# Designing a Minibinder for RuvA: Lecture Notes

## The chemical problem

The site considered here is a helical surface of mixed character. Greasy side chains such as leucine, isoleucine and valine sit among many acids, with a few lysines scattered between them. A binder has to cover the greasy parts with greasy groups of its own, and it also has to avoid burying a charge without a partner or setting like charges against each other.

The target is RuvA, the Holliday junction branch migration complex subunit, from Bdellovibrionota; the chain shown may be one domain of it. RuvA works with RuvB to move DNA junctions during recombination. The binder is a 68-residue protein of three helices. All structures and outcomes below are computed predictions, read from a model's own judgment of the interface, and none has been measured.

Target sequence: MIGYIQGTVLFSDGNEIIVGTNSGIGYQIFYKKVLVEGRIASLFVSHIIRENAQELYGFCSLREKKLFEMMLTVKGVGPKSAFVLISTLGVLQTIDSVNFENKKILSSVPGIGQKTSAQIILDLKDKINKIKMYSDARVVLDIDTTKETVYKGLEVDNLVEMIDTMDMSDSKIMNDTIMACKELGFKEDKIIPLAQKILESNNISKPEQLIHLVLKEI

Starting binder: SQRLFARVTLYFLRFYLEADPGERAQYRRYVEKLLARFERLVAAGGDPLPVPPDVAARIIRLVRDVLQ

Each trial changes the current lead, meaning the best-ranked design so far. A mutation is carried forward only if its design becomes the new lead.

## The binder's frame: helices and loops

Trial 1 makes the mutation Tyr30→Gln in the middle of the binder's second helix. The model cannot settle on a placement for the starting design, so no contact can be assigned to Tyr30. The variant ranks worse than the starting design, which remains the current lead. Gln30 has no trustworthy placement either, so the contacts cannot explain the drop.

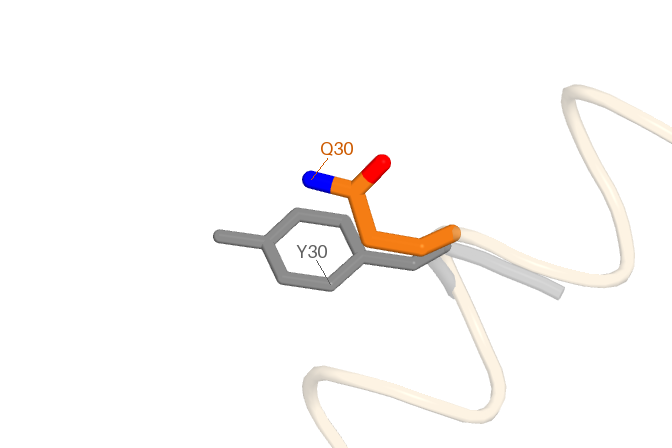
Close-up of Tyr30→Gln, the old binder laid onto the new pose, with the old side chain gray, the new one orange and target residues, where drawn, blue; none is close enough to be drawn here. Here and below, any dashes link polar atoms that lie close in one sampled model; the discussion ignores those that don't recur across predictions.

Trial 2 returns to the starting design and makes Pro52→Phe, in the loop before the third helix. Pro52 has no reliable contacts to describe. The mutation is predicted to diminish binding, and the lead does not change. Phenylalanine is much bulkier and more greasy than proline, but with the placement still uncertain, nothing ties that difference to the result.

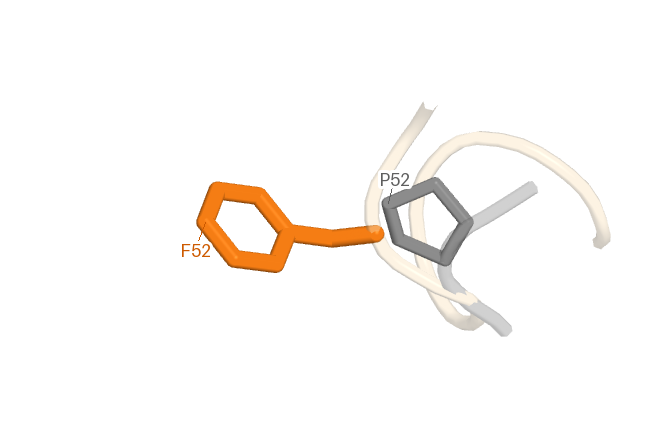
Close-up of Pro52→Phe, the old binder laid onto the new pose; no target residue is close enough to be drawn.

Trial 3 makes Leu17→Lys, late in the first helix, again on the starting design. The old leucine's contacts are as uncertain as those in the trials before. The mutation is predicted to be neutral, and the starting design stays in the lead. A greasy side chain has become a positively charged one, but without a dependable placement this says little about what position 17 needs.

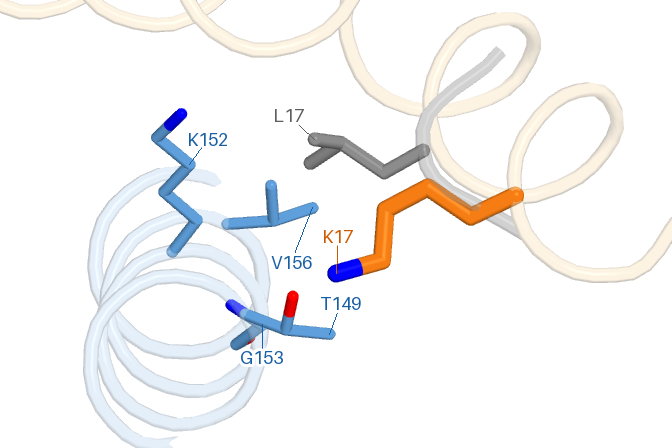
Close-up of Leu17→Lys, with the target's Thr149, Lys152, Gly153 and Val156 drawn.

Trial 4 makes Ala25→Pro, near the start of the second helix, where the old alanine has no dependable contact. Predicted binding is far stronger, and this design becomes the current lead. The model now places the binder clearly enough for its contacts to be read. Pro25 itself has no lasting contact with the target, so the gain does not come from a new touch there. Proline is rigid, and it may act by steadying the binder's own shape, though the contacts cannot confirm this.

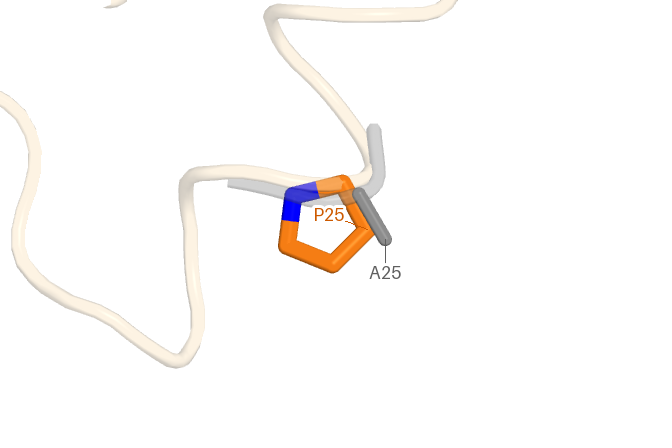
Close-up of Ala25→Pro; no target residue is close enough to be drawn.

## Around the target's Lys152 and Leu184

Trial 5 makes Val66→Ala near the end of the third helix. In the lead, which now carries Pro25, Val66 lies against the target's Lys152. The variant ranks worse and is not kept. Ala66 still touches Lys152, but it is smaller and probably covers less of it. Elsewhere, the binder's Ala6 and Val51 both lose their contact with the target's Ile163, while Arg7 moves away from the like-charged Lys172.

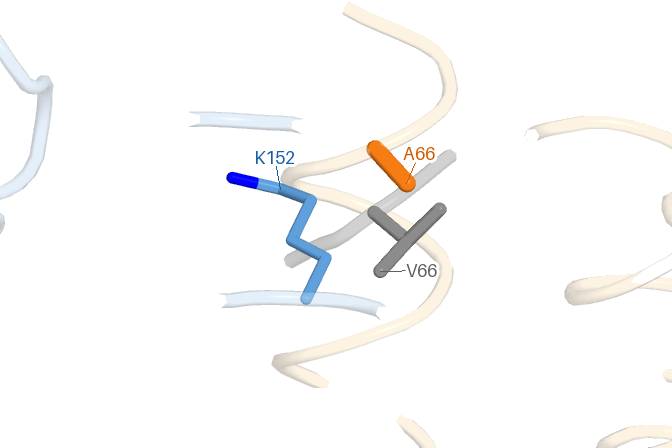
Close-up of Val66→Ala, with the target's Lys152 drawn.

Trial 6 comes back to position 30 with Tyr30→Asp. In the current lead, Tyr30 rests against the target's Leu184. The mutation is predicted to be strongly deleterious, so tyrosine stays. The model loses its clear placement of the binder altogether. A likely reason is that aspartate, small and charged, is a poor partner for a leucine.

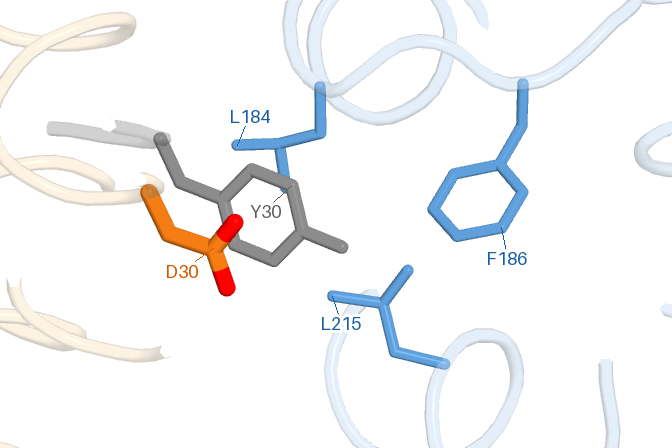
Close-up of Tyr30→Asp, with the target's Leu184, Phe186 and Leu215 drawn.

Trial 7 makes Tyr30→Met, replacing the same contact with Leu184. Predicted binding is about the same, and the lead is unchanged. Met30 also rests against Leu184, which suggests that a sizeable greasy side chain can serve here without an aromatic ring. Other contacts shift as well. The side chain of the binder's Arg3 moves its hydrogen bond from the backbone of the target's Met166 to that of Asp167. Leu4 gains contact with Pro207 and Phe5 with Ala180, while Arg7 loses both its salt bridge to Asp167 and its closeness to Lys172.

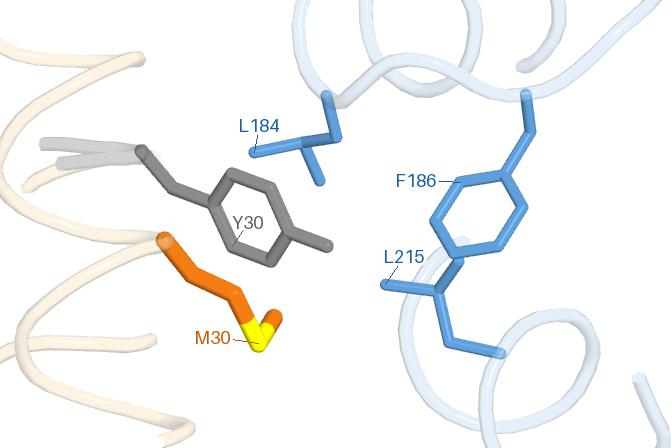
Close-up of Tyr30→Met, with the target's Leu184, Phe186 and Leu215 drawn.

## The first helix against the target

Trial 8 makes Arg14→Trp in the first helix. Arg14 lies against the target's Gly153 and Val156 and forms a salt bridge with Asp157. The variant ranks worse, and arginine is retained. Trp14 only grazes Val156 and Asp157. Tryptophan is large but uncharged, so the likely cost is the lost partner for Asp157. The binder's Ala6 also loses Ile163, Val8 loses Asp176, and Arg7 is no longer near Lys172.

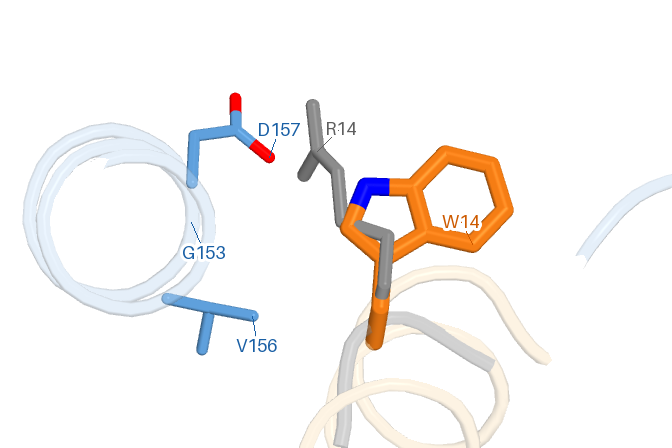
Close-up of Arg14→Trp, with the target's Gly153, Val156 and Asp157 drawn.

Trial 9 makes Leu10→Gln, one helical turn earlier. Leu10 sits against three greasy target residues, Val156, Leu159 and Val160. The mutation is predicted to diminish binding, and the lead keeps its leucine. Gln10 holds on to Val156 and Val160 and gains contact and a hydrogen bond with Asp157, but it loses Leu159. The new polar bond apparently does not repay the cost of a polar group on a greasy patch. Nearby, Arg3 moves to Ile163, touching it and bonding to its backbone, while Arg7 trades Ile163 for Val160. Ala6 loses Ile163 and Tyr11 loses Val160.

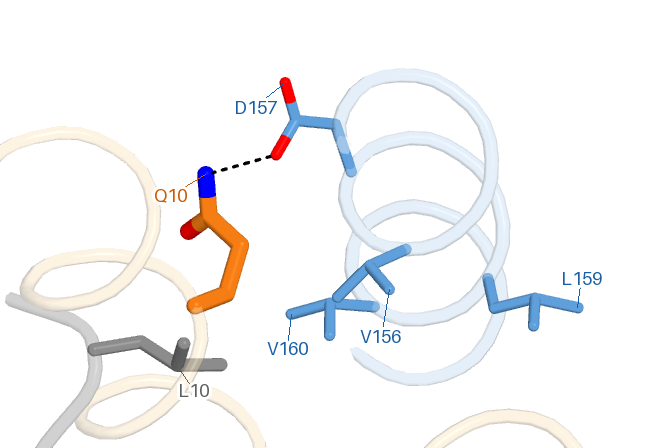
Close-up of Leu10→Gln, with the target's Val156, Asp157, Leu159 and Val160 drawn.

Trial 10 makes Leu13→Glu. The old leucine lies against the target's Val156. Predicted binding is far weaker, and the mutation is dropped. The variant has no clear placement on the target. Glutamate puts a negative charge against a valine and near the target's own Asp157, which is a plausible reason for the collapse.

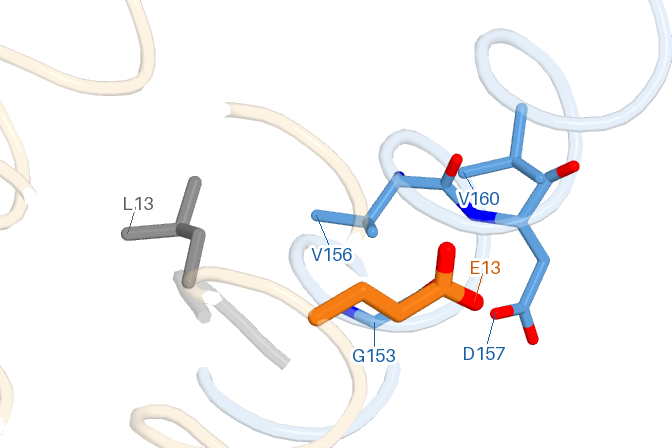
Close-up of Leu13→Glu, the variant laid onto the earlier design's pose, with the target's Gly153, Val156, Asp157 and Val160 drawn.

Trial 11 makes Val8→Ala. Val8 touches the target's Asp176 and Ala180. The variant ranks far worse, and the lead stands. Here too the model can no longer place the binder with any certainty. Alanine is smaller and offers less greasy surface, which may explain the direction of the change. The contacts do not show why so small a trim costs so much.

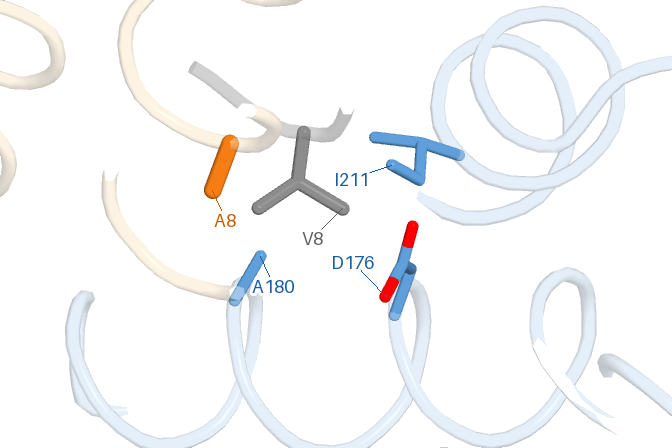
Close-up of Val8→Ala, with the target's Asp176, Ala180 and Ile211 drawn.

Trial 12 makes Arg7→Phe. Arg7 bridges the target's acids Asp167 and Asp176 and also lies against Ile163 and Lys172, the latter an unfavorable neighbor of like charge. The mutation is predicted to be deleterious, and arginine remains in the lead. Phe7 finds plenty to touch: Val160, Ile163, Asp164, Thr165 and Met166. It cannot pair with the acids, however, and that is the likely loss. Arg3 partly compensates with a salt bridge to Asp164 and contact with Ile163, but gives up its contacts with Met166, including the backbone hydrogen bond. Leu4 moves from Met179 to Pro207.

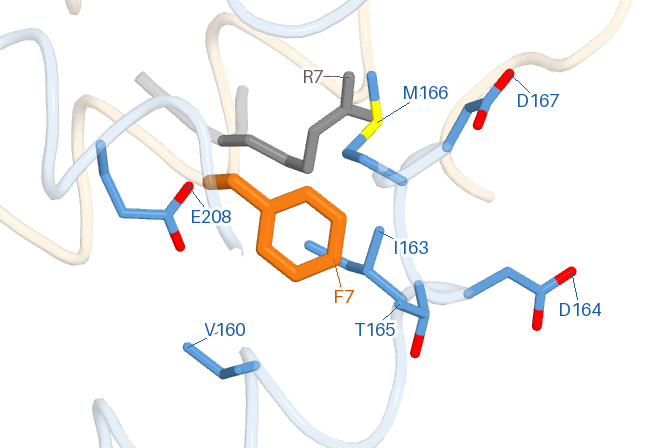
Close-up of Arg7→Phe, with the target's Val160, Ile163, Asp164, Thr165, Met166, Asp167 and Glu208 drawn.

## The loop, the target's His212 and its Thr88

Trial 13 makes Leu49→Asp in the loop between the second and third helices. Leu49 has no lasting contact with the target. The mutation is predicted to boost binding by a large margin, and the new current lead carries both Pro25 and Asp49. Asp49 does not touch the target steadily either. Other contacts move: Arg3 exchanges Met166 for Thr165, Leu4 exchanges Met179 for Pro207, and Phe5 gains Ala180. These shifts are too modest to explain the gain. A charged residue may simply suit a loop better than a greasy one, but that remains a guess.

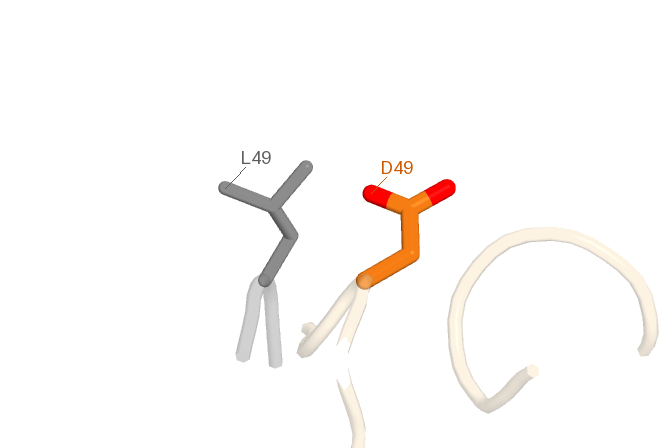
Close-up of Leu49→Asp, the old binder laid onto the new pose; no target residue is close enough to be drawn.

Trial 14 makes Phe15→Gln in the first helix, where the phenylalanine rests against the target's His212. The mutation is predicted to be neutral, and the lead keeps Phe15. Gln15 still touches His212, a residue polar enough to accept either neighbor, which may be why little changes. Leu4 gains Met179, and Val51 loses Ile163.

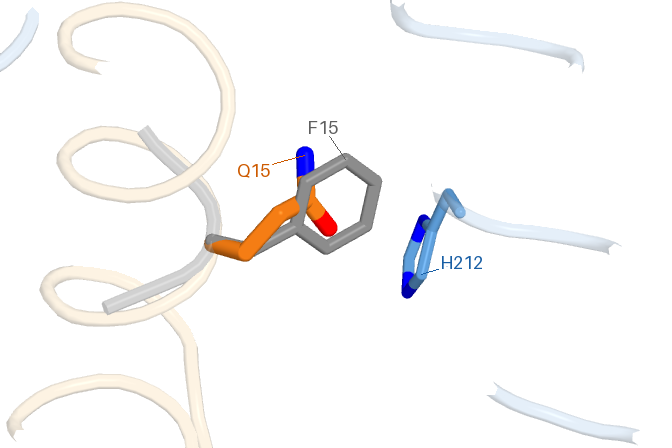
Close-up of Phe15→Gln, with the target's His212 drawn.

Trial 15 makes Arg61→Val in the third helix. The arginine lies against the target's Thr88 and Pro110. The variant ranks far worse and is set aside. Val61 keeps Pro110 but loses Thr88, probably because valine is too short to cover both.

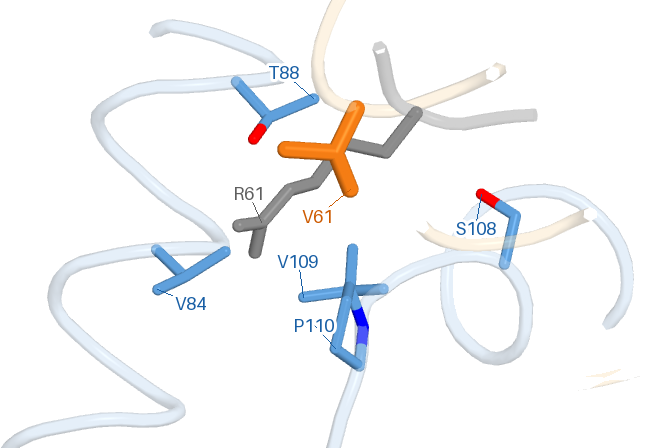
Close-up of Arg61→Val, with the target's Val84, Thr88, Ser108, Val109 and Pro110 drawn.

## The target's Pro207 and Glu155

Trial 16 makes Leu4→Val, near the start of the first helix. Leu4 touches the target's Asp176 and Pro207. Predicted binding is weaker, and leucine stays. Val4 still meets Asp176 but no longer Pro207, which fits its smaller size.

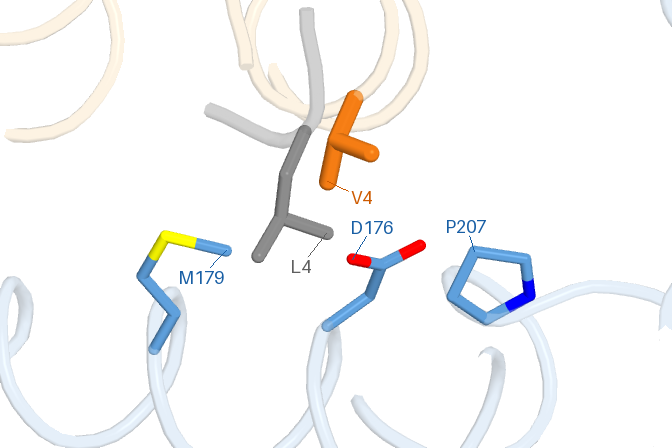
Close-up of Leu4→Val, with the target's Asp176, Met179 and Pro207 drawn.

Trial 17 makes Leu4→His, replacing the same two contacts. This mutation is predicted to diminish binding severely, so the lead is unchanged. His4 has no lasting contact with the target, perhaps because its polar ring is a poor substitute for a greasy chain beside Pro207. Around it, Phe5 loses Ala180, Arg3 goes back from Thr165 to Met166, and Arg7 exchanges a salt bridge with Asp164 for one with Asp167.

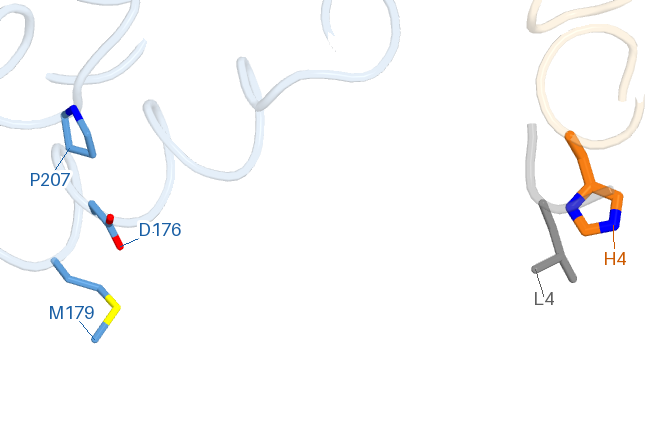
Close-up of Leu4→His, with the target's Asp176, Met179 and Pro207 drawn.

Trial 18 makes Leu62→Arg in the third helix. Leu62 lies against the target's Glu155, Val156 and Leu159. The variant ranks worse, and the lead keeps its leucine. Arg62 gains a salt bridge with Glu155 and still touches Leu159, but it loses Val156. The binder's Asp65 also loses its salt bridge with Lys152, so one charge pair appears to be bought with another, at the expense of greasy contact. New touches by Arg7 on Thr165, Arg14 on Asp157 and Val55 on Met162 do not make up the difference.

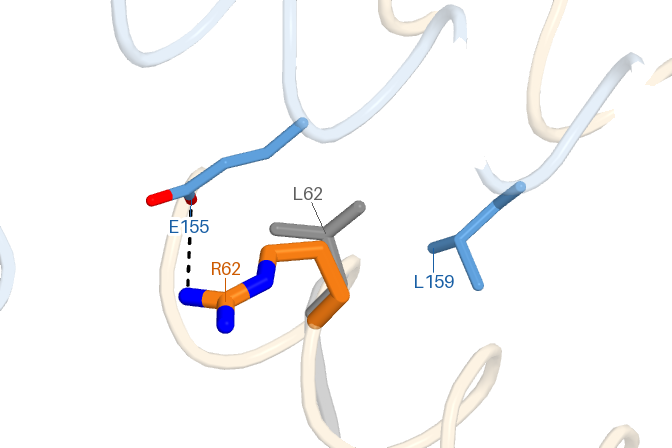
Close-up of Leu62→Arg, the old binder laid onto the new pose, with the target's Glu155 and Leu159 drawn.

## What this target wants from a binder

The best design is the starting binder with two mutations, Ala25→Pro and Leu49→Asp. It ranks far better than the start, and the model now places it with confidence.

Best design: SQRLFARVTLYFLRFYLEADPGERPQYRRYVEKLLARFERLVAAGGDPDPVPPDVAARIIRLVRDVLQ

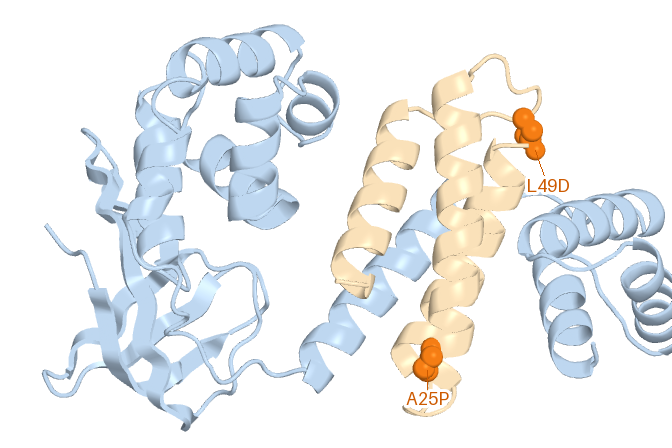
The whole final complex, with the target pale blue, the binder pale orange and the side chains that differ from the start shown as orange spheres.

The predictions favor a binder whose first helix carries most of the interface. Leu10 and Leu13 cover the greasy patch around the target's Val156, Leu159 and Val160, and the polar or acidic replacements tried there rank worse. Leu4 and Val8 seem to need their full greasy size, since every substitute tried at either position loses ground.

Among these greasy residues, the predictions favor positive charge where the target is acidic. Arg14 pairs with Asp157, and Arg7 pairs with Asp164 and Glu208 in the best design. Large aromatic replacements at both positions rank worse. Arg37 and Arg40 both pair with Glu183, although neither was varied.

The other two helices complete the site. Position 30 favors a sizeable greasy side chain against Leu184: tyrosine and methionine rank alike, while aspartate does badly. Glutamine also ranks worse there, though in a design with no clear placement. In the third helix, Leu62 favors a greasy residue even with Glu155 close by, Arg61 needs its length to reach Thr88 and Pro110, and Val66 does better than alanine against Lys152. Position 15 is more forgiving, and position 17 remains open because its only test came before the binder had a clear placement.

What the predictions advise against is trimming greasy contacts, placing an acid against the target's greasy or acidic surface, and trading a greasy contact for a single new polar bond. They also favor looking beyond the interface, because both large gains come from positions that do not touch the target steadily, for reasons the contacts leave unexplained.